The starting design is a 112-residue nanobody that sits against its target, a DUF3870 domain-containing protein, using both its complementarity-determining regions (CDRs) and one face of its framework.

Target sequence: MPVGGRRVKTYYIVGDAQVASNNPIQQQYGAFFVGLEVNVHGHIIEASCNAILPLTRDFVRRLLVGRNINDIEEICADVDRYYHGSSQRTIIVALKDAHKKYSSKIASQREN

Starting binder sequence: EVQLVESGGGLVQAGGSLRLSCVASGITLSDETLAWYRQPPGNERDWVATINAFATAYADSVKGRFTVSRDNAKNTLYLQMNSLEPEDTATYYCWDYDAKIWGQGTLVTVSS

Computed backbone of the complex, before any changes:
Amino acid sequence: MPVGGRRVKTYYIVGDAQVASNNPIQQQYGAFFVGLEVNVHGHIIEASCNAILPLTRDFVRRLLVGRNINDIEEICADVDRYYHGSSQRTIIVALKDAHKKYSSKIASQREN
Amino acid sequence: EVQLVESGGGLVQAGGSLRLSCVASGITLSDETLAWYRQPPGNERDWVATINAFATAYADSVKGRFTVSRDNAKNTLYLQMNSLEPEDTATYYCWDYDAKIWGQGTLVTVSS
């Protein structure tokens, strides 16, 4: 995504979490994904997830865009405070996974 | 039709303060994810601060000195800049992540 007419280098990372079935008779596991477009400093340019409801996808996006993945504890606290759906913990796990991937794969590429 | 207009820029001595405003027309800012960016002379446009419905976030270089806020009644985004340094010299832009529009910018010059 260009900013000010120049293209800023960004990276795409995906945080994963397993989703437990809400059916108590049948245990089924799916995967929840949060996709983040970040720069080398961890600024979140765009965000998306695989929630079924468009409202949920938009809400999760609005929690994330414009923030910094390095503020992961604050972001997760806001999910805990404002997201009152069955996937709340799953979202938090996925975000922490994304932060781990950012830290190990992208932040280490900052050379000075 | 939809516009963001920044104001409040000017010349200020190091250590001084300025308050920038970004007034919106054609959209309501209250639920938007909004940011301030700055473009130092001859450099890329850099992220400064974000405010959304849940939280604020700041670049490391401005934490503790700058505060982003909004006044929903005035449909206005603010940036309070304290303890200004020459390195803060830039054109400051407001950005709406949801509408994907930029303001025209306001120049801040910090003299030593």

All structures and binding outcomes here are computational predictions, not measurements. Numbering runs sequentially along each chain, without an antibody scheme, and substitutions are always in the binder.

In the binder's CDR2, Phe54 rests among target Phe59, Arg62, Leu63 and Tyr82, while binder Thr50 and Asn52 hydrogen-bond to the target backbone. In CDR3, Tyr97 lies over the target loop at Val65 and Gly66, and binder Asp98 and Lys100 form salt bridges with target Arg61 and Glu46, respectively. Framework Tyr37 and Trp47 meet target His43. Each mutant is made from, and compared with, the best design so far, called the incumbent.

## Mutant 1: p.Asn52Met/p.Phe54Val/p.Asp98Glu

Binder Asn52 hydrogen-bonds to the backbone of target Arg62, Phe54 covers the neighboring helical patch, and Asp98 pairs with target Arg61. Replacing all three is expected to weaken binding greatly. No reliable pose emerges. Methionine lacks the amide and valine the broad ring, so either loss could contribute.

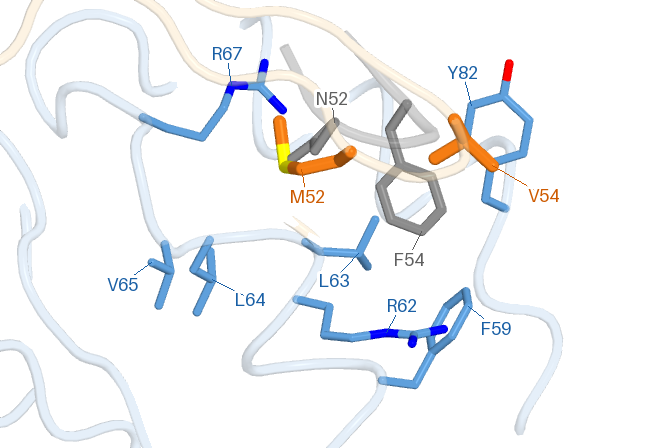
Substitutions p.Phe54Val/p.Asn52Met, with old side chains gray, new ones orange and target residues, including Phe59, Arg62 and Leu63, blue. Each close-up shows one of several predicted models, with close polar atoms joined by dashes; the text goes by what most predictions agree on, which may be fewer bonds.

## Mutant 2: p.Thr33Phe/p.Phe54Leu/p.Tyr97Leu

Along with Phe54, this mutant changes two binder residues that touch target Val65: Thr33 in CDR1 and Tyr97 in CDR3. It is predicted to bind far more loosely than the incumbent. Its placement is uncertain, but leucine may be a poor replacement for flat aromatic surfaces despite being hydrophobic.

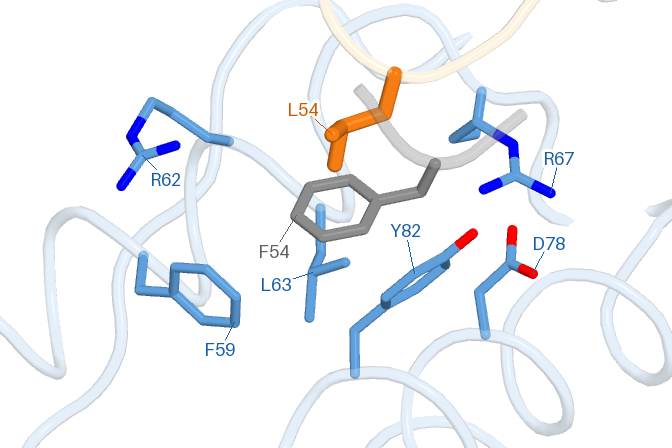
Substitution p.Phe54Leu beside target Phe59, Arg62, Leu63 and Tyr82.

## Mutant 3: p.Phe54Asp/p.Ala55Leu

Next to the well-packed Phe54, binder Ala55 only grazes target Arg67 and Asp78. The computed effect of changing both is strongly unfavorable. No dependable complex results. Placing a carboxylate against a largely nonpolar patch is probably costly, and could mask whatever leucine contributes.

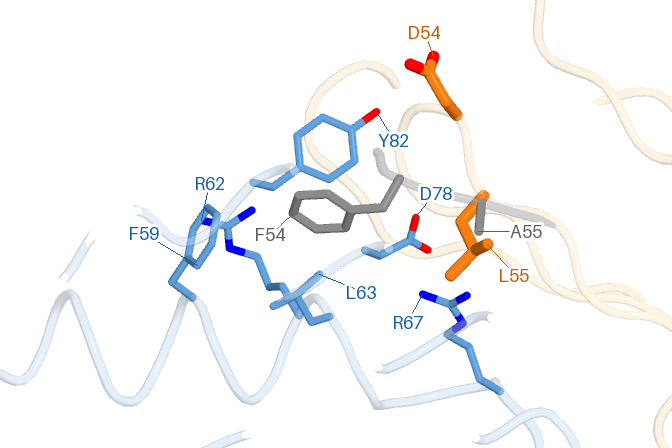
Substitutions p.Phe54Asp/p.Ala55Leu, overlaid on the incumbent's pose, near target Phe59, Leu63 and Arg67.

## Mutant 4: p.Thr28Asp/p.Thr56Lys

Neither Thr28 in CDR1 nor Thr56 in CDR2 makes a persistent target contact. The predicted effect on binding is about neutral, and the starting design remains the incumbent. The new side chains also find no steady partner, which probably explains why their charges are tolerated.

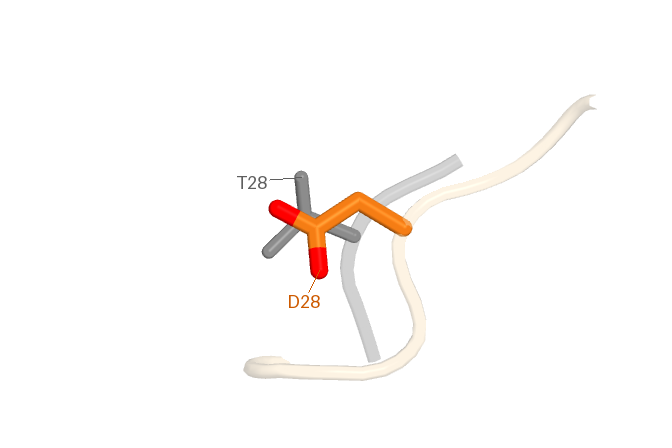
Substitution p.Thr28Asp, with no target residue close enough to draw.

## Mutant 5: p.Tyr97Leu/p.Asp98Glu

Binder Tyr97 hydrogen-bonds to target His43 and covers target Val65 and Gly66, while binder Asp98 pairs with target Arg61. The modelled outcome is a large loss of engagement. Glutamate preserves the salt bridge, but leucine retains only the Val65 contact. New framework contacts with target Met1, Pro2 and His43 do not compensate, suggesting that the missing ring matters.

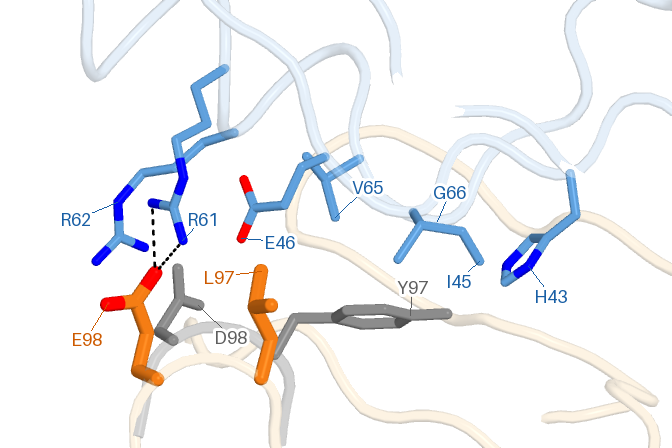
Substitutions p.Tyr97Leu/p.Asp98Glu with target His43, Arg61, Val65 and Gly66.

## Mutant 6: p.Thr50Asn/p.Phe54Tyr/p.Tyr97Phe

Binder Thr50 lies against target Gly66 and hydrogen-bonds to its backbone. The other substitutions add a hydroxyl at the helical patch and remove one near target His43. With these changes, the incumbent is predicted to remain much the better binder. The mutant has no trustworthy pose, so contacts cannot identify which modest change is responsible.

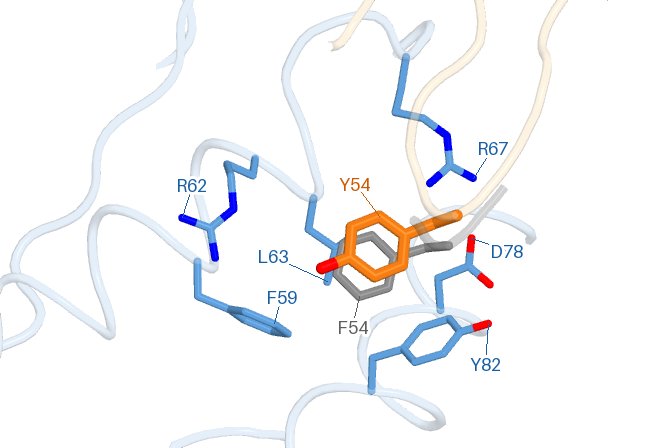
Substitution p.Phe54Tyr among target Phe59, Arg62, Leu63 and Tyr82.

## Mutant 7: p.Thr33Asn/p.Ala55Phe

Binder Thr33 touches target Val65, and binder Ala55 scarcely reaches target Arg67 and Asp78. This pair of substitutions is expected to improve binding, and both are carried forward.

The asparagine hydrogen-bonds to the backbones of target Arg62 and Val65, while the phenylalanine settles against target Leu63 and Arg67, plausibly extending the packing begun by binder Phe54. Elsewhere, binder Glu44 gains a salt bridge to target Arg6, and binder Lys63 loses one to target Asp71. Either substitution could supply the benefit.

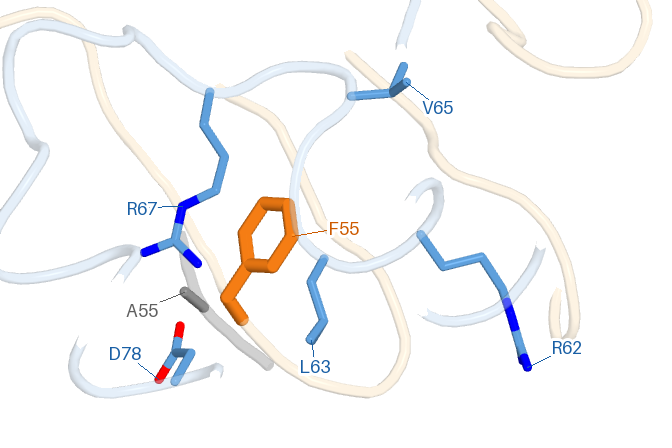
Substitution p.Ala55Phe near target Leu63, Arg67 and Asp78.

## Mutant 8: p.Phe55Tyr/p.Lys100His

Binder Phe55 now contacts target Leu63 and Arg67, and binder Lys100 pairs with target Glu46. The mutant is predicted to be far looser than the incumbent. Tyrosine keeps the packing and adds a hydrogen bond to the backbone of target Val65, but binder Asn33 loses its backbone bonds. Histidine replaces the salt bridge with a hydrogen bond. Weaker charge pairing and a disturbed polar network are both plausible causes.

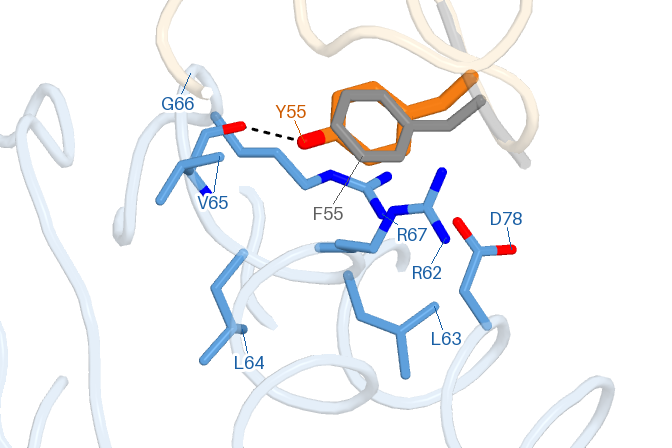
Substitution p.Phe55Tyr beside target Leu63, Val65 and Arg67.

## Mutant 9: p.Glu32Arg/p.Tyr97Phe

Glu32 in CDR1 has no lasting target contact, whereas binder Tyr97 engages target His43, Val65 and Gly66. The computed effect on binding is favorable, and this mutant becomes the incumbent.

Phenylalanine gives up the His43 hydrogen bond but keeps the loop packing, and makes a backbone hydrogen bond with target Arg61. Binder Tyr37 now packs against target His43, although framework contacts with target Val3 and Arg6 disappear. Removing the hydroxyl may let the ring seat better. Binder Arg32 has no steady partner, but a longer-range effect remains possible.

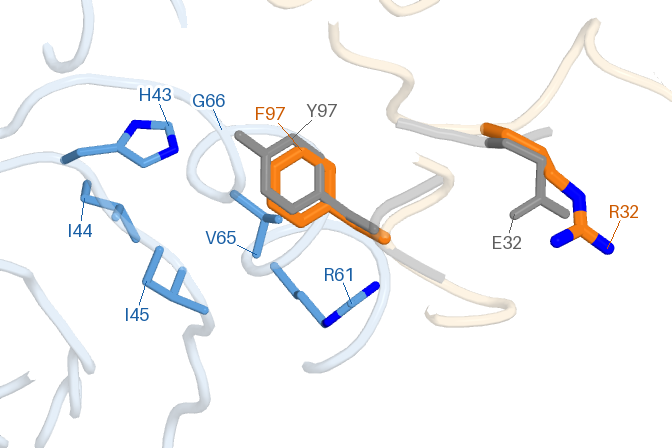
Substitutions p.Tyr97Phe/p.Glu32Arg, shown with target His43, Arg61, Val65 and Gly66.

## Mutant 10: p.Thr50Leu/p.Asn52Phe

Binder Thr50 and Asn52 hydrogen-bond to the target backbone at Gly66 and Arg62, respectively. The predicted effect of replacing them is severely detrimental. No convincing pose remains. These larger, nonpolar side chains cannot supply the same bonds and may also crowd the target.

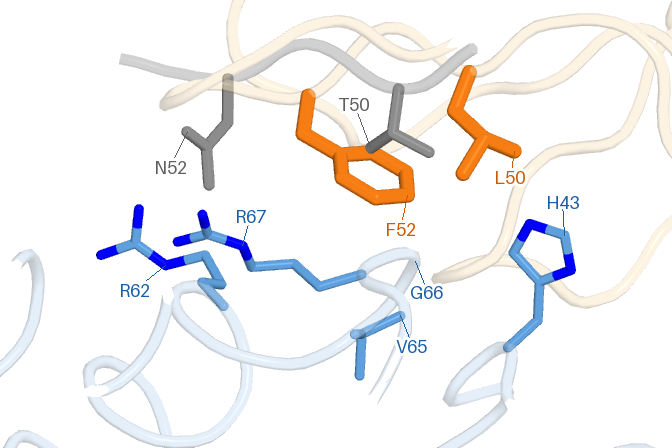
Substitutions p.Asn52Phe/p.Thr50Leu near target Arg62, Val65 and Gly66.

## Mutant 11: p.Leu29Ile/p.Asn33Thr/p.Ala53Pro

In CDR1, Leu29 has no steady contact and Asn33 bonds to the backbones of target Arg62 and Val65. Ala53 in CDR2 brushes target Arg62. The modelled outcome is improved engagement, and all three substitutions are kept.

The contacts do not readily explain this. The restored threonine only skims target Val65, isoleucine finds no partner, and proline still just brushes target Arg62, though binder Trp102 regains target Val3. Proline might stiffen CDR2 in a useful shape, but its contribution is not isolated.

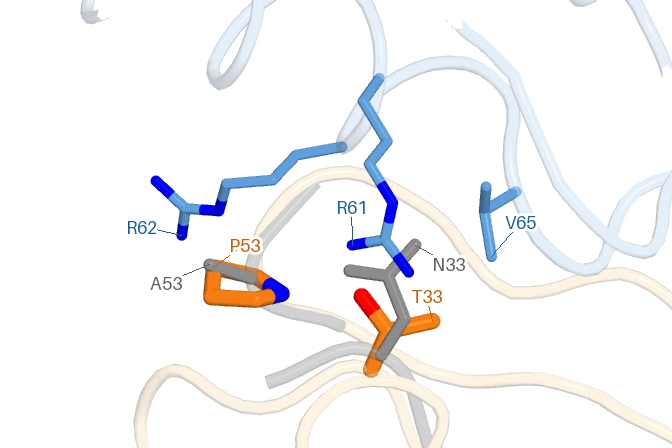
Substitutions p.Asn33Thr/p.Ala53Pro with target Arg61, Arg62 and Val65.

## Mutant 12: p.Thr33Arg/p.Phe97Trp

Binder Thr33 lightly touches target Val65. Binder Phe97 now covers target Ile45, Val65 and Gly66 and retains its backbone bond with target Arg61. If both are replaced, the incumbent is expected to stay far ahead. The new arginine leans on target Arg62 but brings positive charge near target Arg61, which loses its salt bridge to binder Asp98. Tryptophan keeps the packing without the backbone bond. Repulsion, extra bulk or both probably unsettle this region.

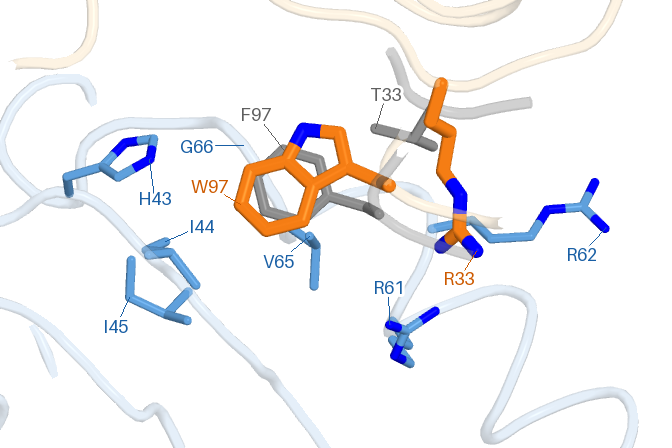
Substitutions p.Phe97Trp/p.Thr33Arg beside target Ile45, Arg61, Arg62 and Val65.

## Mutant 13: p.Pro53Val/p.Phe55Ala/p.Phe97Tyr

Binder Pro53 grazes target Arg62, Phe55 rests on target Leu63 and Arg67, and Phe97 spans target Ile45, Val65 and Gly66. These substitutions are expected to weaken binding sharply. Valine makes as little contact as proline, and alanine forfeits the ring's packing. Tyrosine recovers its bond to target His43 but loses target Ile45 and Arg61. The two reversions therefore seem the likelier causes.

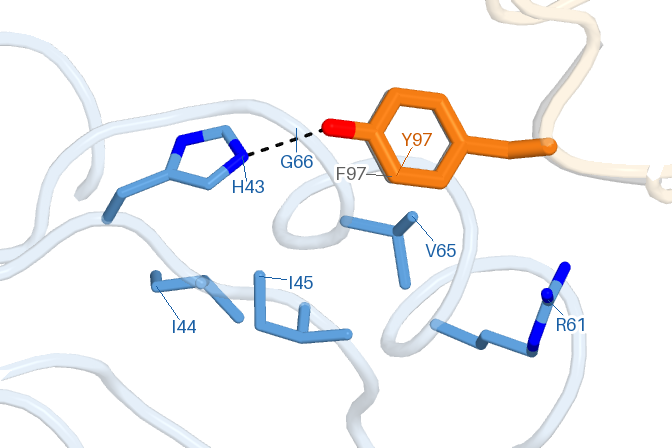
Substitution p.Phe97Tyr near target His43, Ile45 and Val65.

## Mutant 14: p.Phe55Ala/p.Phe97Tyr

The same binder rings, lying on target Leu63 and Val65 respectively, revert while Pro53 stays. Binding is again predicted to be far looser than the incumbent's. The same ring contacts are lost and, as in the previous mutant, binder Tyr37 stops packing against target His43. The reversions thus suffice without p.Pro53Val, although their individual shares remain unknown.

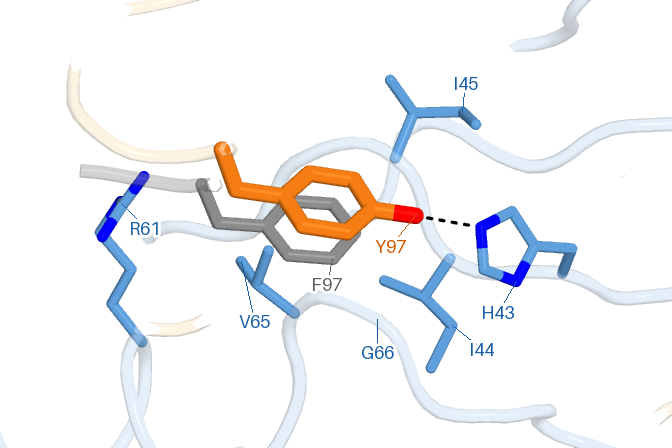
Substitution p.Phe97Tyr with target His43, Ile45, Arg61 and Gly66.

## Mutant 15: p.Asp31Gly/p.Asn52Trp/p.Phe54Gly

All three binder residues meet target Arg62: Asp31 marginally, Asn52 through a hydrogen bond and Phe54 through packing. The computed effect is highly unfavorable. The mutant cannot be placed reliably. Glycine at 54 probably leaves the helical patch uncovered, while tryptophan may be too large for the asparagine site.

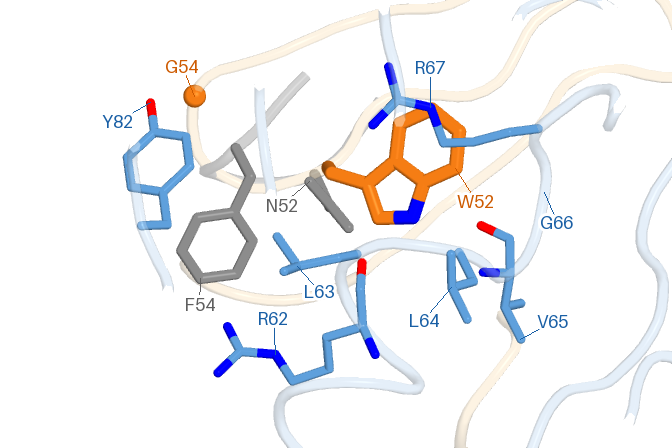
Substitutions p.Phe54Gly/p.Asn52Trp, overlaid on the incumbent's pose, near target Arg62, Leu63 and Tyr82.

## Mutant 16: p.Asn52Asp/p.Phe55Glu/p.Phe97Thr

Binder Asn52 bonds to the backbone of target Arg62, while the two phenylalanines cover target surfaces around Leu63 and Val65. The predicted effect is heavily detrimental, with no credible pose. Acids might seem suited to the nearby target arginines, but losing an amide donor and two rings probably outweighs any attraction.

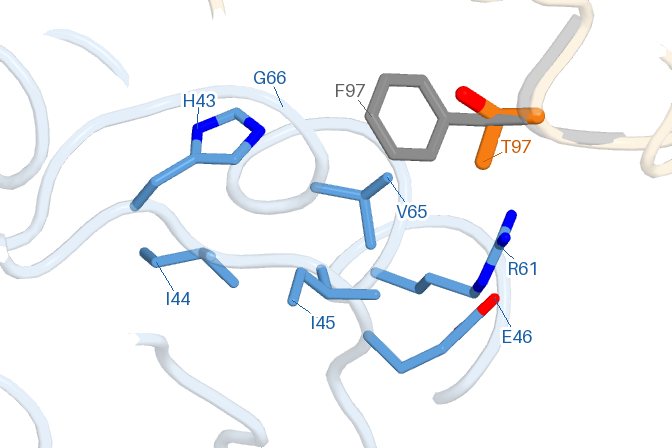
Substitution p.Phe97Thr, overlaid on the incumbent's pose, beside target Ile45, Val65 and Gly66.

## Mutant 17: p.Phe54Ile/p.Phe55Asp/p.Phe97Leu

These binder phenylalanines together cover the target's helical patch, the adjoining loop and Ile45. The modelled outcome is a large loss of engagement. No pose is secure enough to interpret, but the result agrees with earlier mutants carrying aliphatic residues at binder positions 54 or 97.

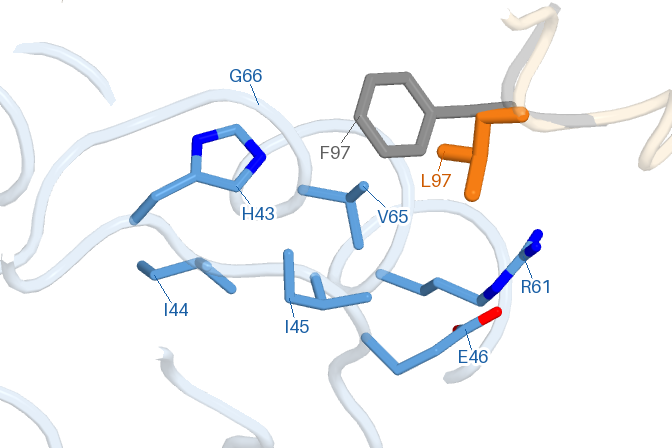
Substitution p.Phe97Leu near target Ile45, Arg61 and Val65.

## Mutant 18: p.Pro53Ile/p.Phe55Arg

Binder Pro53 skims target Arg62, and binder Phe55 lies against target Leu63 and Arg67. With both replaced, the incumbent is predicted to remain the better binder, though by less than in the other losses. Isoleucine adds little contact. Arginine forms salt bridges with target Glu74 and Asp78, but leaves target Leu63 and sits near the like-charged target Arg67. Binder Phe54 and Trp102 also lose target Arg62 and Val3, respectively. The new charge pairs may only partly repay these costs.

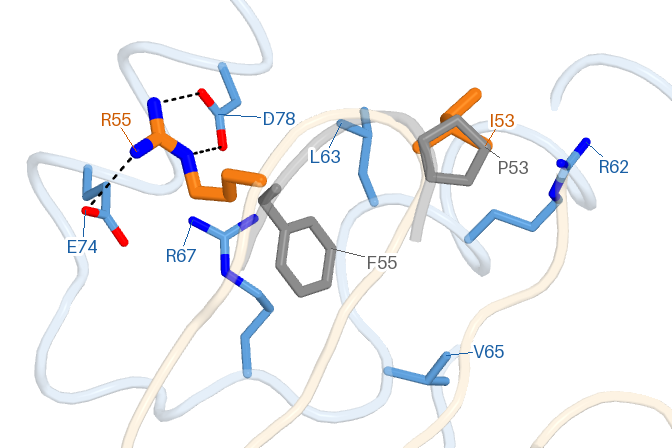
Substitutions p.Phe55Arg/p.Pro53Ile with target Arg62, Arg67, Glu74 and Asp78.

## The resulting design

The best design is mutant 11, predicted to bind far better than the start. Its net changes are p.Leu29Ile/p.Glu32Arg/p.Ala53Pro/p.Ala55Phe/p.Tyr97Phe, since position 33 returns to threonine.

Final binder sequence: EVQLVESGGGLVQAGGSLRLSCVASGITISDRTLAWYRQPPGNERDWVATINPFFTAYADSVKGRFTVSRDNAKNTLYLQMNSLEPEDTATYYCWDFDAKIWGQGTLVTVSS

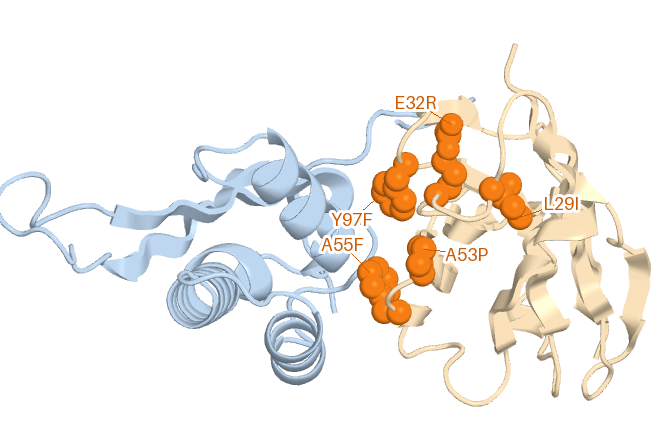
The whole final complex, with the target pale blue, the binder pale orange and side chains that differ from the start as orange spheres.

For this target, the predictions favor phenylalanine at three binder positions: 54 against the helical patch of Phe59, Arg62, Leu63 and Tyr82; 55 against target Leu63 and Arg67; and 97 against target Ile45, Val65 and Gly66. Around them, they favor compact polar residues, binder Thr50 and Asn52, bonding to the target backbone, with binder Asp98 and Lys100 complementing target Arg61 and Glu46. Framework Tyr37, Arg45, Trp47 and Trp102 together cover target His43 and the target's amino terminus, and binder Lys63 pairs with target Asp71.

Because substitutions come in groups, each positional preference is an inference. Within that limit, the predictions disfavor replacing any of the three rings, even with another aromatic, adding bulk at binder positions 50 and 52, giving up the CDR3 salt bridges, or placing positive charge beside target Arg61 or Arg67.